A threonine on a helix of the target, a bacterial Roadblock/LC7 domain-containing protein, offered a hydrogen-bonding group amid alanines and methionines. A 93-residue minibinder was modelled against this site. All structures and outcomes described here were computational predictions, and none was tested experimentally.

Target sequence: MAVVTKVEQMNGVLRNLSHSSADIIGSAILTSDGFVVASMLPAELNEEMISAMAATLLGAGEQIANEVVKSSLEQAFVKAKEGYVFVNAITEHEVLLILTTSRVKLGLIFMEARKRSEELLKVL

Starting binder: PSEELIIVVALTFNLYFLFERILRKGEYNKENLNRAVALVKKILRKIKEAKQMTEKEKKEVKKRVKEIILDFLERAKGEKADYSELKELAREI

Modelled complex:
């Protein structure tokens, strides 16, 4: 049995997520401050800019959730004409980012995000 | 706006949200404060290395970062923790 590094385990989870649906364009694990922890994003995308902006989206969502709903944010997403951006809290400090086509089944992504977040908790 | 500007502005908002999280949870521990210090240092380094930001943009972002740090320090001042690195960073800005 080989010892698998933390990074390899995280990449394995992202790979399994990618294989769950053809409508998943890419995914990443980010810090809530906007740093990349692990990435399976398309090479043409600017990871640094996306990670910073995704963390900002999460932070704004957290502020709204706490101020308006008086509750912790679990997830936020942006629906655009050609796709979605999902940001899901894994821990207080780590975020799962998922990019999809517009054809993705929302129920599938919510289920996969929850499942993969639970797996990532055992690694982080 | 340049990609560099977008990144530093987003990170500056992330700094604000990090401080709000600390204040809301009351968790003034070393780990959280070190995360804040690291984020401030990253923002300042990106501004220093930026080639597409104007001097006006650099000055305005630095001013905003300083304001965010000072606001946190004022709101946290009743809490016993080591704020020395944040204070030094704010003074150097």
């Amino acid at each position: 049995m080989a010892v698998v590094t933390k990074v390899e385990q995280m990449n394995g989870v992202l790979r399994n997520l990618s294989h769950s649906s053809a409508d998943i364009i890419g995914s990443a694990i980010l810090t809530s401050d906007g740093f990349v922890v692990a990435s399976m994003l398309p090479a043409e995308l600017n990871e640094e800019m996306i990670s910073a902006m995704a963390a900002t989206l999460l932070g704004a969502g957290e502020q709204i959730a706490n101020e308006v709903v008086k509750s912790s944010l679990e997830q936020a997403f942006v629906k655009a004409k050609e796709g979605y951006v999902f940001v899901n809290a894994i821990t207080e400090h780590e975020v799962l980012l998922i990019l999809t086509t517009s054809r993705v089944k929302l129920g599938l992504i919510f289920m996969e995000a929850r499942k993969r977040s639970e797996e990532l908790l055992k690694v982080l | 706006p340049s990609e560099e500007l977008i990144i530093v502005v987003a990170l500056t908002f992330n700094l604000y949200f990090l401080f709000e999280r600390i204040l809301r949870k009351g968790e003034y521990n070393k780990e959280n404060l070190n995360r804040a210090v690291a984020l401030v240092k990253k923002i300042l380094r990106k501004i220093k290395e930026a080639k597409q930001m104007t001097e006006k943009e650099k000055k305005e972002v630095k001013k905003r970062v300083k304001e965010i740090i000072l606001d946190f320090l004022e709101r946290a001042k009743g809490e016993k923790a080591d704020y020395s690195e944040l204070k030094e960073l704010a003074r150097e800005i």

The binder's first helix lay across this threonine, Thr56. Its Ile6, Ile7, Ala10 and Leu11 covered target Met49, Ala52 and Met53, while its Asn14 hydrogen-bonded to Thr56 and the target backbone. The second helix reached target Asp33, Phe35, Glu48 and His93. Each mutant was made from the best sequence so far, called the working design.

## Glu3Gln and Leu39Phe

As a variant of the starting design, the Glu3Gln/Leu39Phe mutant was predicted to be an equally effective binder, and it was not kept. Glutamine preserved the hydrogen bond to target Asn46 and the contact with Met49, suggesting that the charge was dispensable. Phenylalanine, like leucine, rested against target Asp33 and Phe35.

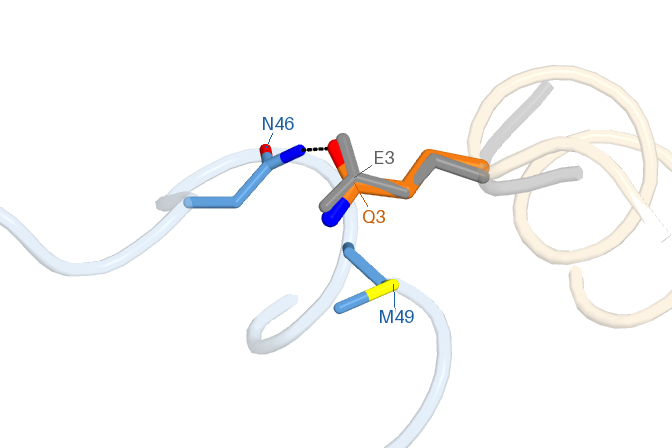
Glu3Gln beside target Asn46 and Met49, with the old side chain gray, the new one orange and target residues blue. In every panel, a dashed line is a polar contact in that particular model; some don't hold up in repeat predictions, and the text doesn't count them.

## Glu3Asn

With Glu3Asn in place, the target was predicted to be engaged about as well as before. The shorter side chain still touched target Met49 but lost the hydrogen bond to Asn46, which apparently contributed little. Glu3 stayed.

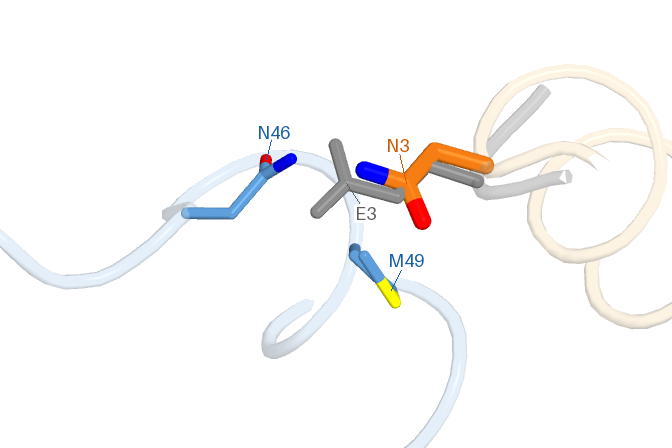
Glu3Asn beside target Asn46 and Met49.

## Ile6Val and Tyr16Phe

The Ile6Val and Tyr16Phe changes left predicted affinity essentially unaltered and were not adopted. Valine, though smaller, still reached target Met49 and Met53. Position 16 lost its marginal contact with target Gln63, to which binder Glu20 now hydrogen-bonded.

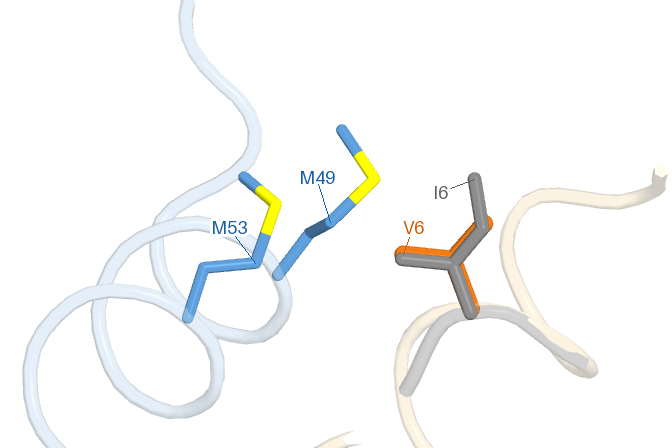
Ile6Val with target Met49 and Met53.

## Arg35Leu

The Arg35Leu mutant was modelled as a binder on a par with the working design. Arginine had formed a salt bridge with target Asp33 and hydrogen bonds to Ser32 and His93, whereas leucine only grazed His93. Those polar contacts may have gained little over hydration, but Arg35 remained.

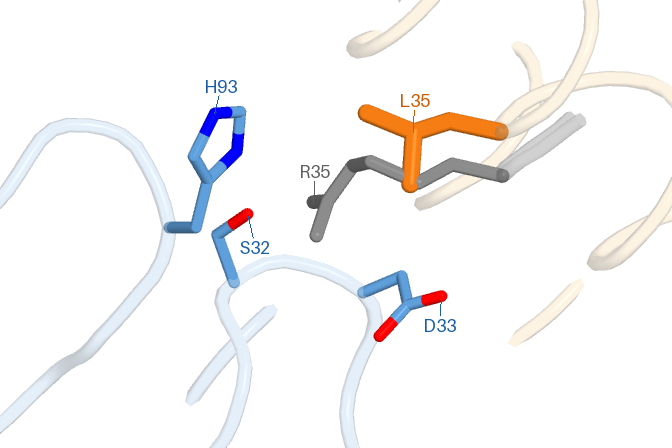
Arg35Leu near target Ser32, Asp33 and His93.

## Leu23Ile and Lys46Thr

With Leu23Ile and Lys46Thr, predicted engagement improved, and both entered the working design. Position 23 had no lasting target contact before or after. On the second helix, threonine gave up the salt bridge from Lys46 to target Glu48, and binder Lys42 took it over. That pairing may have been better placed, although neither change was tried alone.

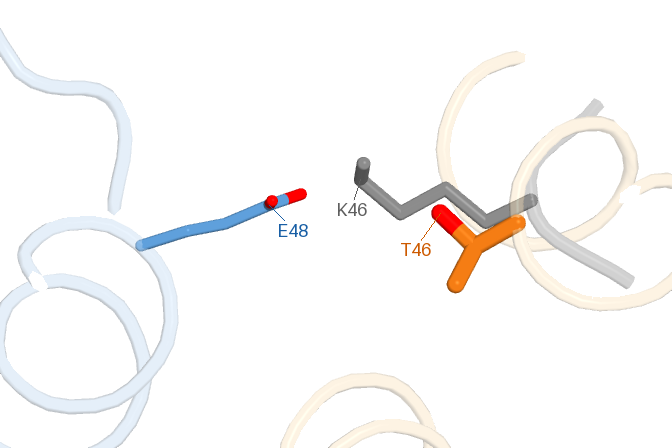
Lys46Thr beside target Glu48.

## Glu3His

The Glu3His change decreased predicted affinity and was discarded. Histidine kept the hydrogen bond to target Asn46 and the packing against Met49, so the contacts did not explain the decline. Loss of charge alone seemed unlikely to be responsible, since glutamine and asparagine had been tolerated.

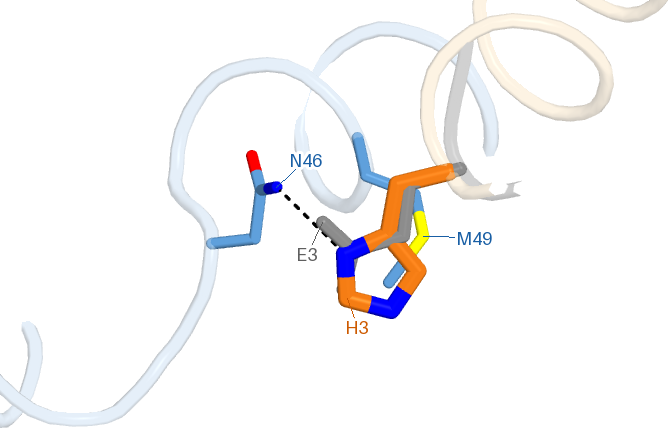
Glu3His beside target Asn46 and Met49.

## Ala10Val and Leu39Arg

The Ala10Val/Leu39Arg mutant was predicted to be a far weaker binder and was rejected. It could not be placed reliably on the target. Ala10 had fitted against target Ala52, Met53 and Thr56, where a branched side chain may have lacked room. Alternatively, arginine may have spoiled the nonpolar contact between Leu39 and target Phe35.

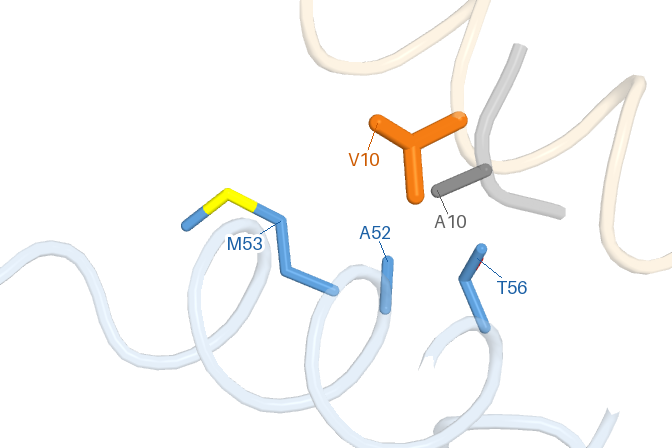
Ala10Val with target Ala52, Met53 and Thr56.

## Arg24Lys

With Arg24Lys, modelled engagement matched that of the working design, which was retained. Late in the first helix, arginine had paired with target Glu62 and touched Asn66, while lysine paired with target Glu67 instead. The new salt bridge plausibly compensated for the old.

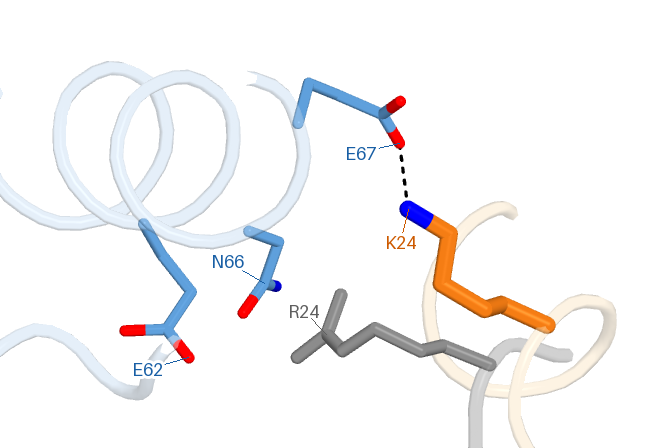
Arg24Lys near target Glu62, Asn66 and Glu67.

## Arg21His and Asn32Gln

Together, Arg21His and Asn32Gln lowered computed affinity and were dropped. Histidine, shorter and mostly uncharged, exchanged the salt bridge to target Glu62 for a hydrogen bond to target Glu92, which lost its own bridge to binder Lys25. Position 32 only brushed target His93 in either form, making the lost charge pairs the likelier cause.

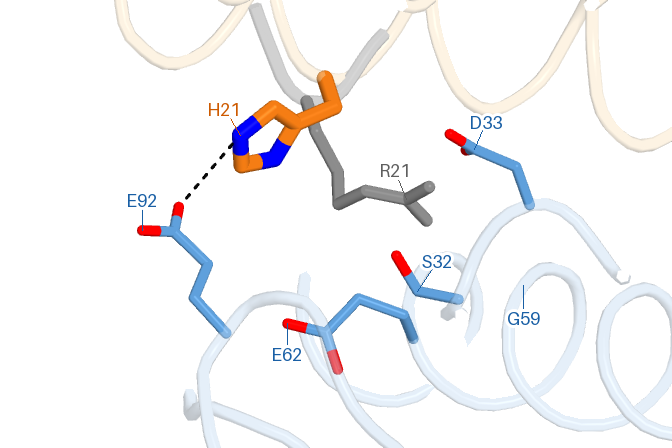
Arg21His near target Asp33, Glu62 and Glu92.

## Leu11Gln and Asn14His

The Leu11Gln/Asn14His mutant was a much weaker binder in the prediction and was set aside. No dependable bound arrangement emerged. The Asn14 amide had hydrogen-bonded to the target backbone at Asp33, Ala52 and Thr56, a geometry that a ring probably could not reproduce. Glutamine also put a polar group where Leu11 had covered target Ala52, so either change could have been responsible.

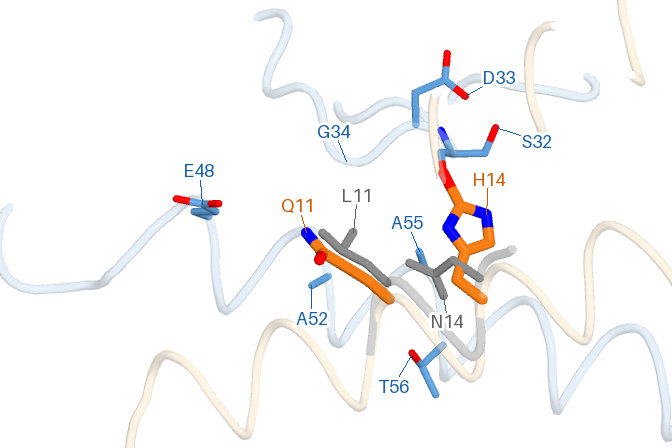
Asn14His and Leu11Gln near target Asp33, Ala52, Ala55 and Thr56.

## Phe13Lys and Glu92Lys

With Phe13Lys and Glu92Lys in the binder, the target was predicted to be engaged better, and both were carried forward. Lys13 lay against target Thr56 as phenylalanine had, while binder position 92, on the fourth helix, made no persistent target contact. No new interaction explained the gain, although added positive charge may have suited this acidic site.

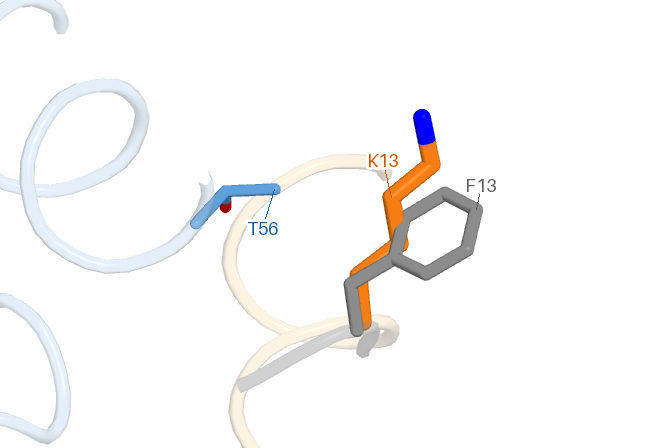
Phe13Lys beside target Thr56.

## Lys13Arg and Arg35Asp

The Lys13Arg and Arg35Asp changes sharply reduced predicted affinity and were rejected. Arg13 maintained the contact with target Thr56. Aspartate, however, lost the hydrogen bond to target His93 and brought a negative charge close to target Asp33. Since leucine had earlier been tolerated at position 35, repulsion seemed a better explanation than the loss of arginine.

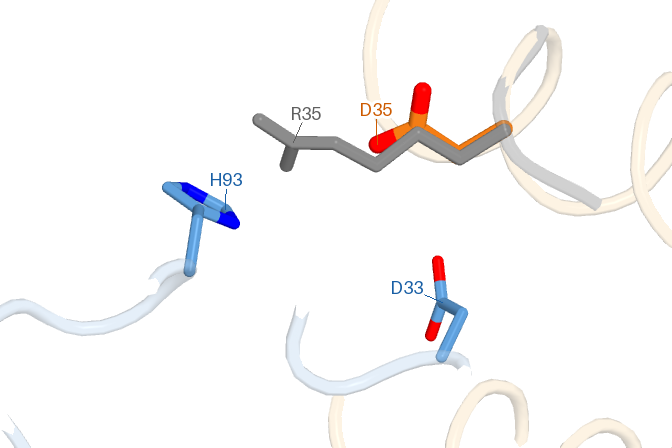
Arg35Asp near target Asp33 and His93.

## Ala38Leu

The Ala38Leu mutant was predicted to be a stronger binder and became the working design. Both residues only skimmed target Phe35, so the contacts left the gain unexplained. The larger side chain may have steadied the second helix.

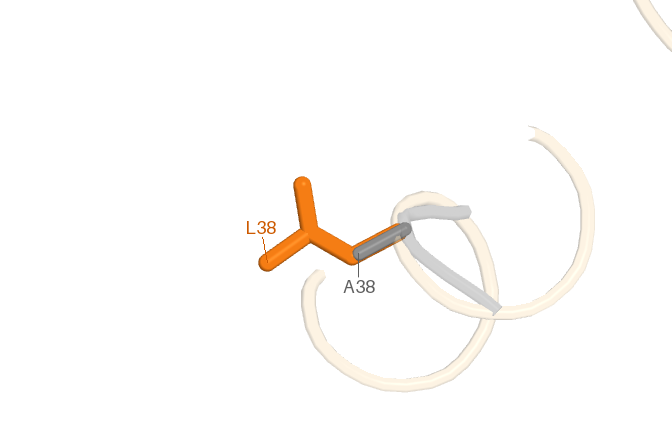
Ala38Leu, with no target residue close enough to be drawn.

## Arg21His and Arg35Asn

With Arg21His and Arg35Asn, modelled engagement was far worse, and neither was kept. Histidine again traded target Glu62 for target Glu92, while asparagine lost the salt bridge to target Asp33 and the hydrogen bond to His93. Binder Leu39 gained contact with target Asp33, but Asn14 no longer packed against target Thr56. Removing both arginines from this acidic region probably compounded the cost.

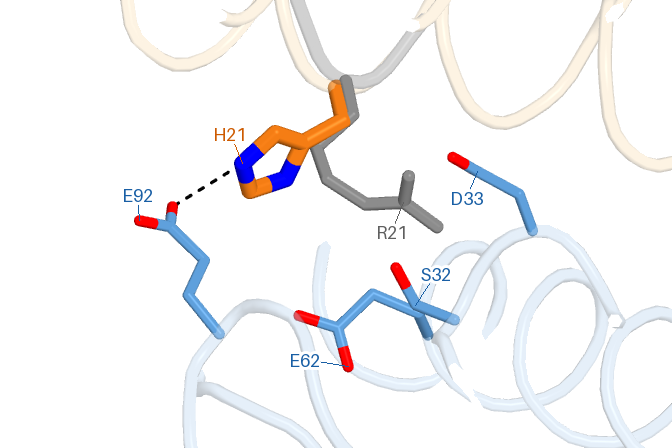
Arg21His with target Ser32, Asp33, Glu62 and Glu92.

## Leu11Met and Lys42Ile

The Leu11Met and Lys42Ile changes greatly decreased computed affinity and were discarded. Methionine lost leucine's contact with target Ala52 and only grazed Phe35 and Glu48. Isoleucine still met target Phe35 but could not pair with Glu48, and binder Asn14 lost its packing against target Thr56. Poorer fit and the missing charge may both have contributed.

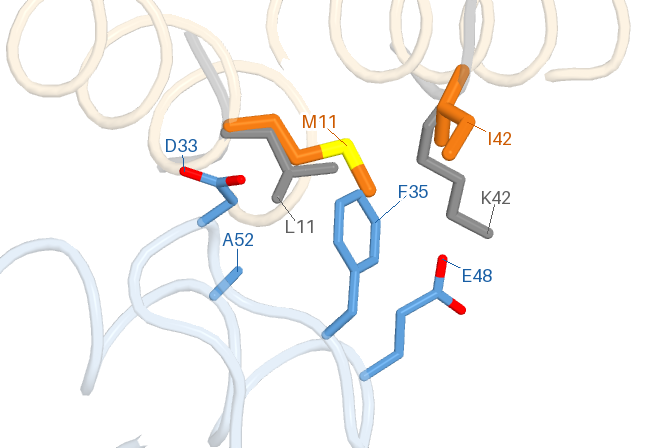
Lys42Ile and Leu11Met near target Asp33, Phe35, Glu48 and Ala52.

## Ile7Leu and Leu39Ala

The Ile7Leu/Leu39Ala mutant was predicted to be a far weaker binder and was not adopted. Leu7 retained contact with target Glu48 and Met49, but Ala39 scarcely reached target Phe35, which leucine had covered. Binder Ile6 and Asn14 also lost packing against target Met53 and Thr56, respectively, suggesting that the first helix had shifted.

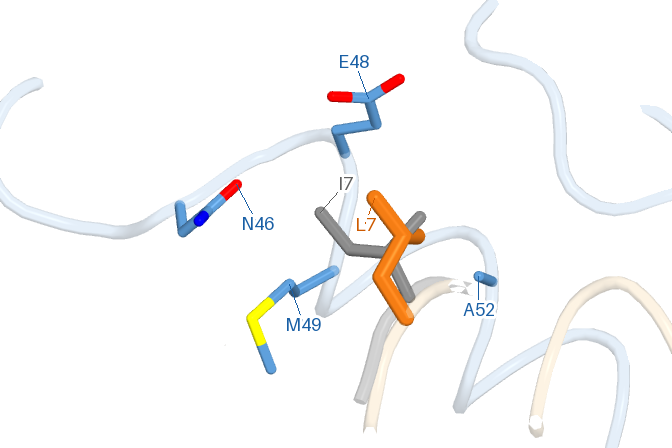
Ile7Leu near target Asn46, Glu48, Met49 and Ala52.

## The resulting design

The best design carried Phe13Lys, Leu23Ile, Ala38Leu, Lys46Thr and Glu92Lys, and was predicted to bind far better than the starting sequence.

Final binder: PSEELIIVVALTKNLYFLFERIIRKGEYNKENLNRAVLLVKKILRTIKEAKQMTEKEKKEVKKRVKEIILDFLERAKGEKADYSELKELARKI

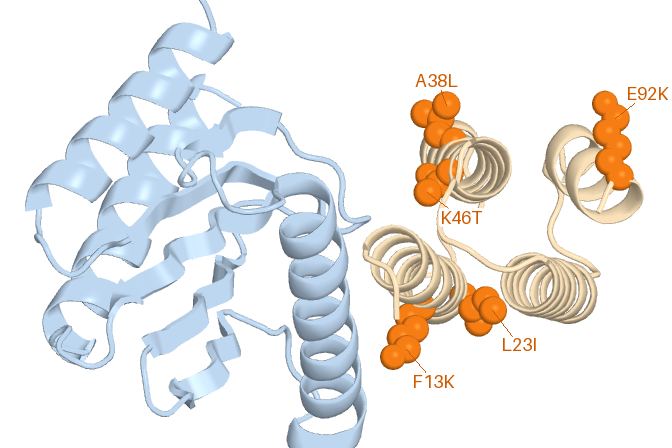
The final complex, with the target pale blue, the binder pale orange and side chains that differ from the start as orange spheres.

The predictions favored a closely fitted first helix, with aliphatic side chains at binder positions 6, 7 and 11 over target Met49, Ala52 and Met53, a small alanine at 10, and asparagine at 14 bonding to the target backbone. Binder Phe17 covered target Gly59 and Ala60 but was never varied. Near target Phe35, they favored leucine at binder position 38 and a large hydrophobic residue at 39.

Around this core, the models preferred positive charge, with binder Arg21, Arg35 and Lys42 facing target Glu62, Asp33 and Glu48, respectively, although leucine was tolerated at 35. They disfavored histidine at binder positions 3 and 21, aspartate or asparagine at 35, added bulk at 10 or 14, and the loss of Leu11, Lys42 or the hydrophobic bulk at 39. Apart from His3, these cautions came from paired changes, so the cost of each alone remained an inference.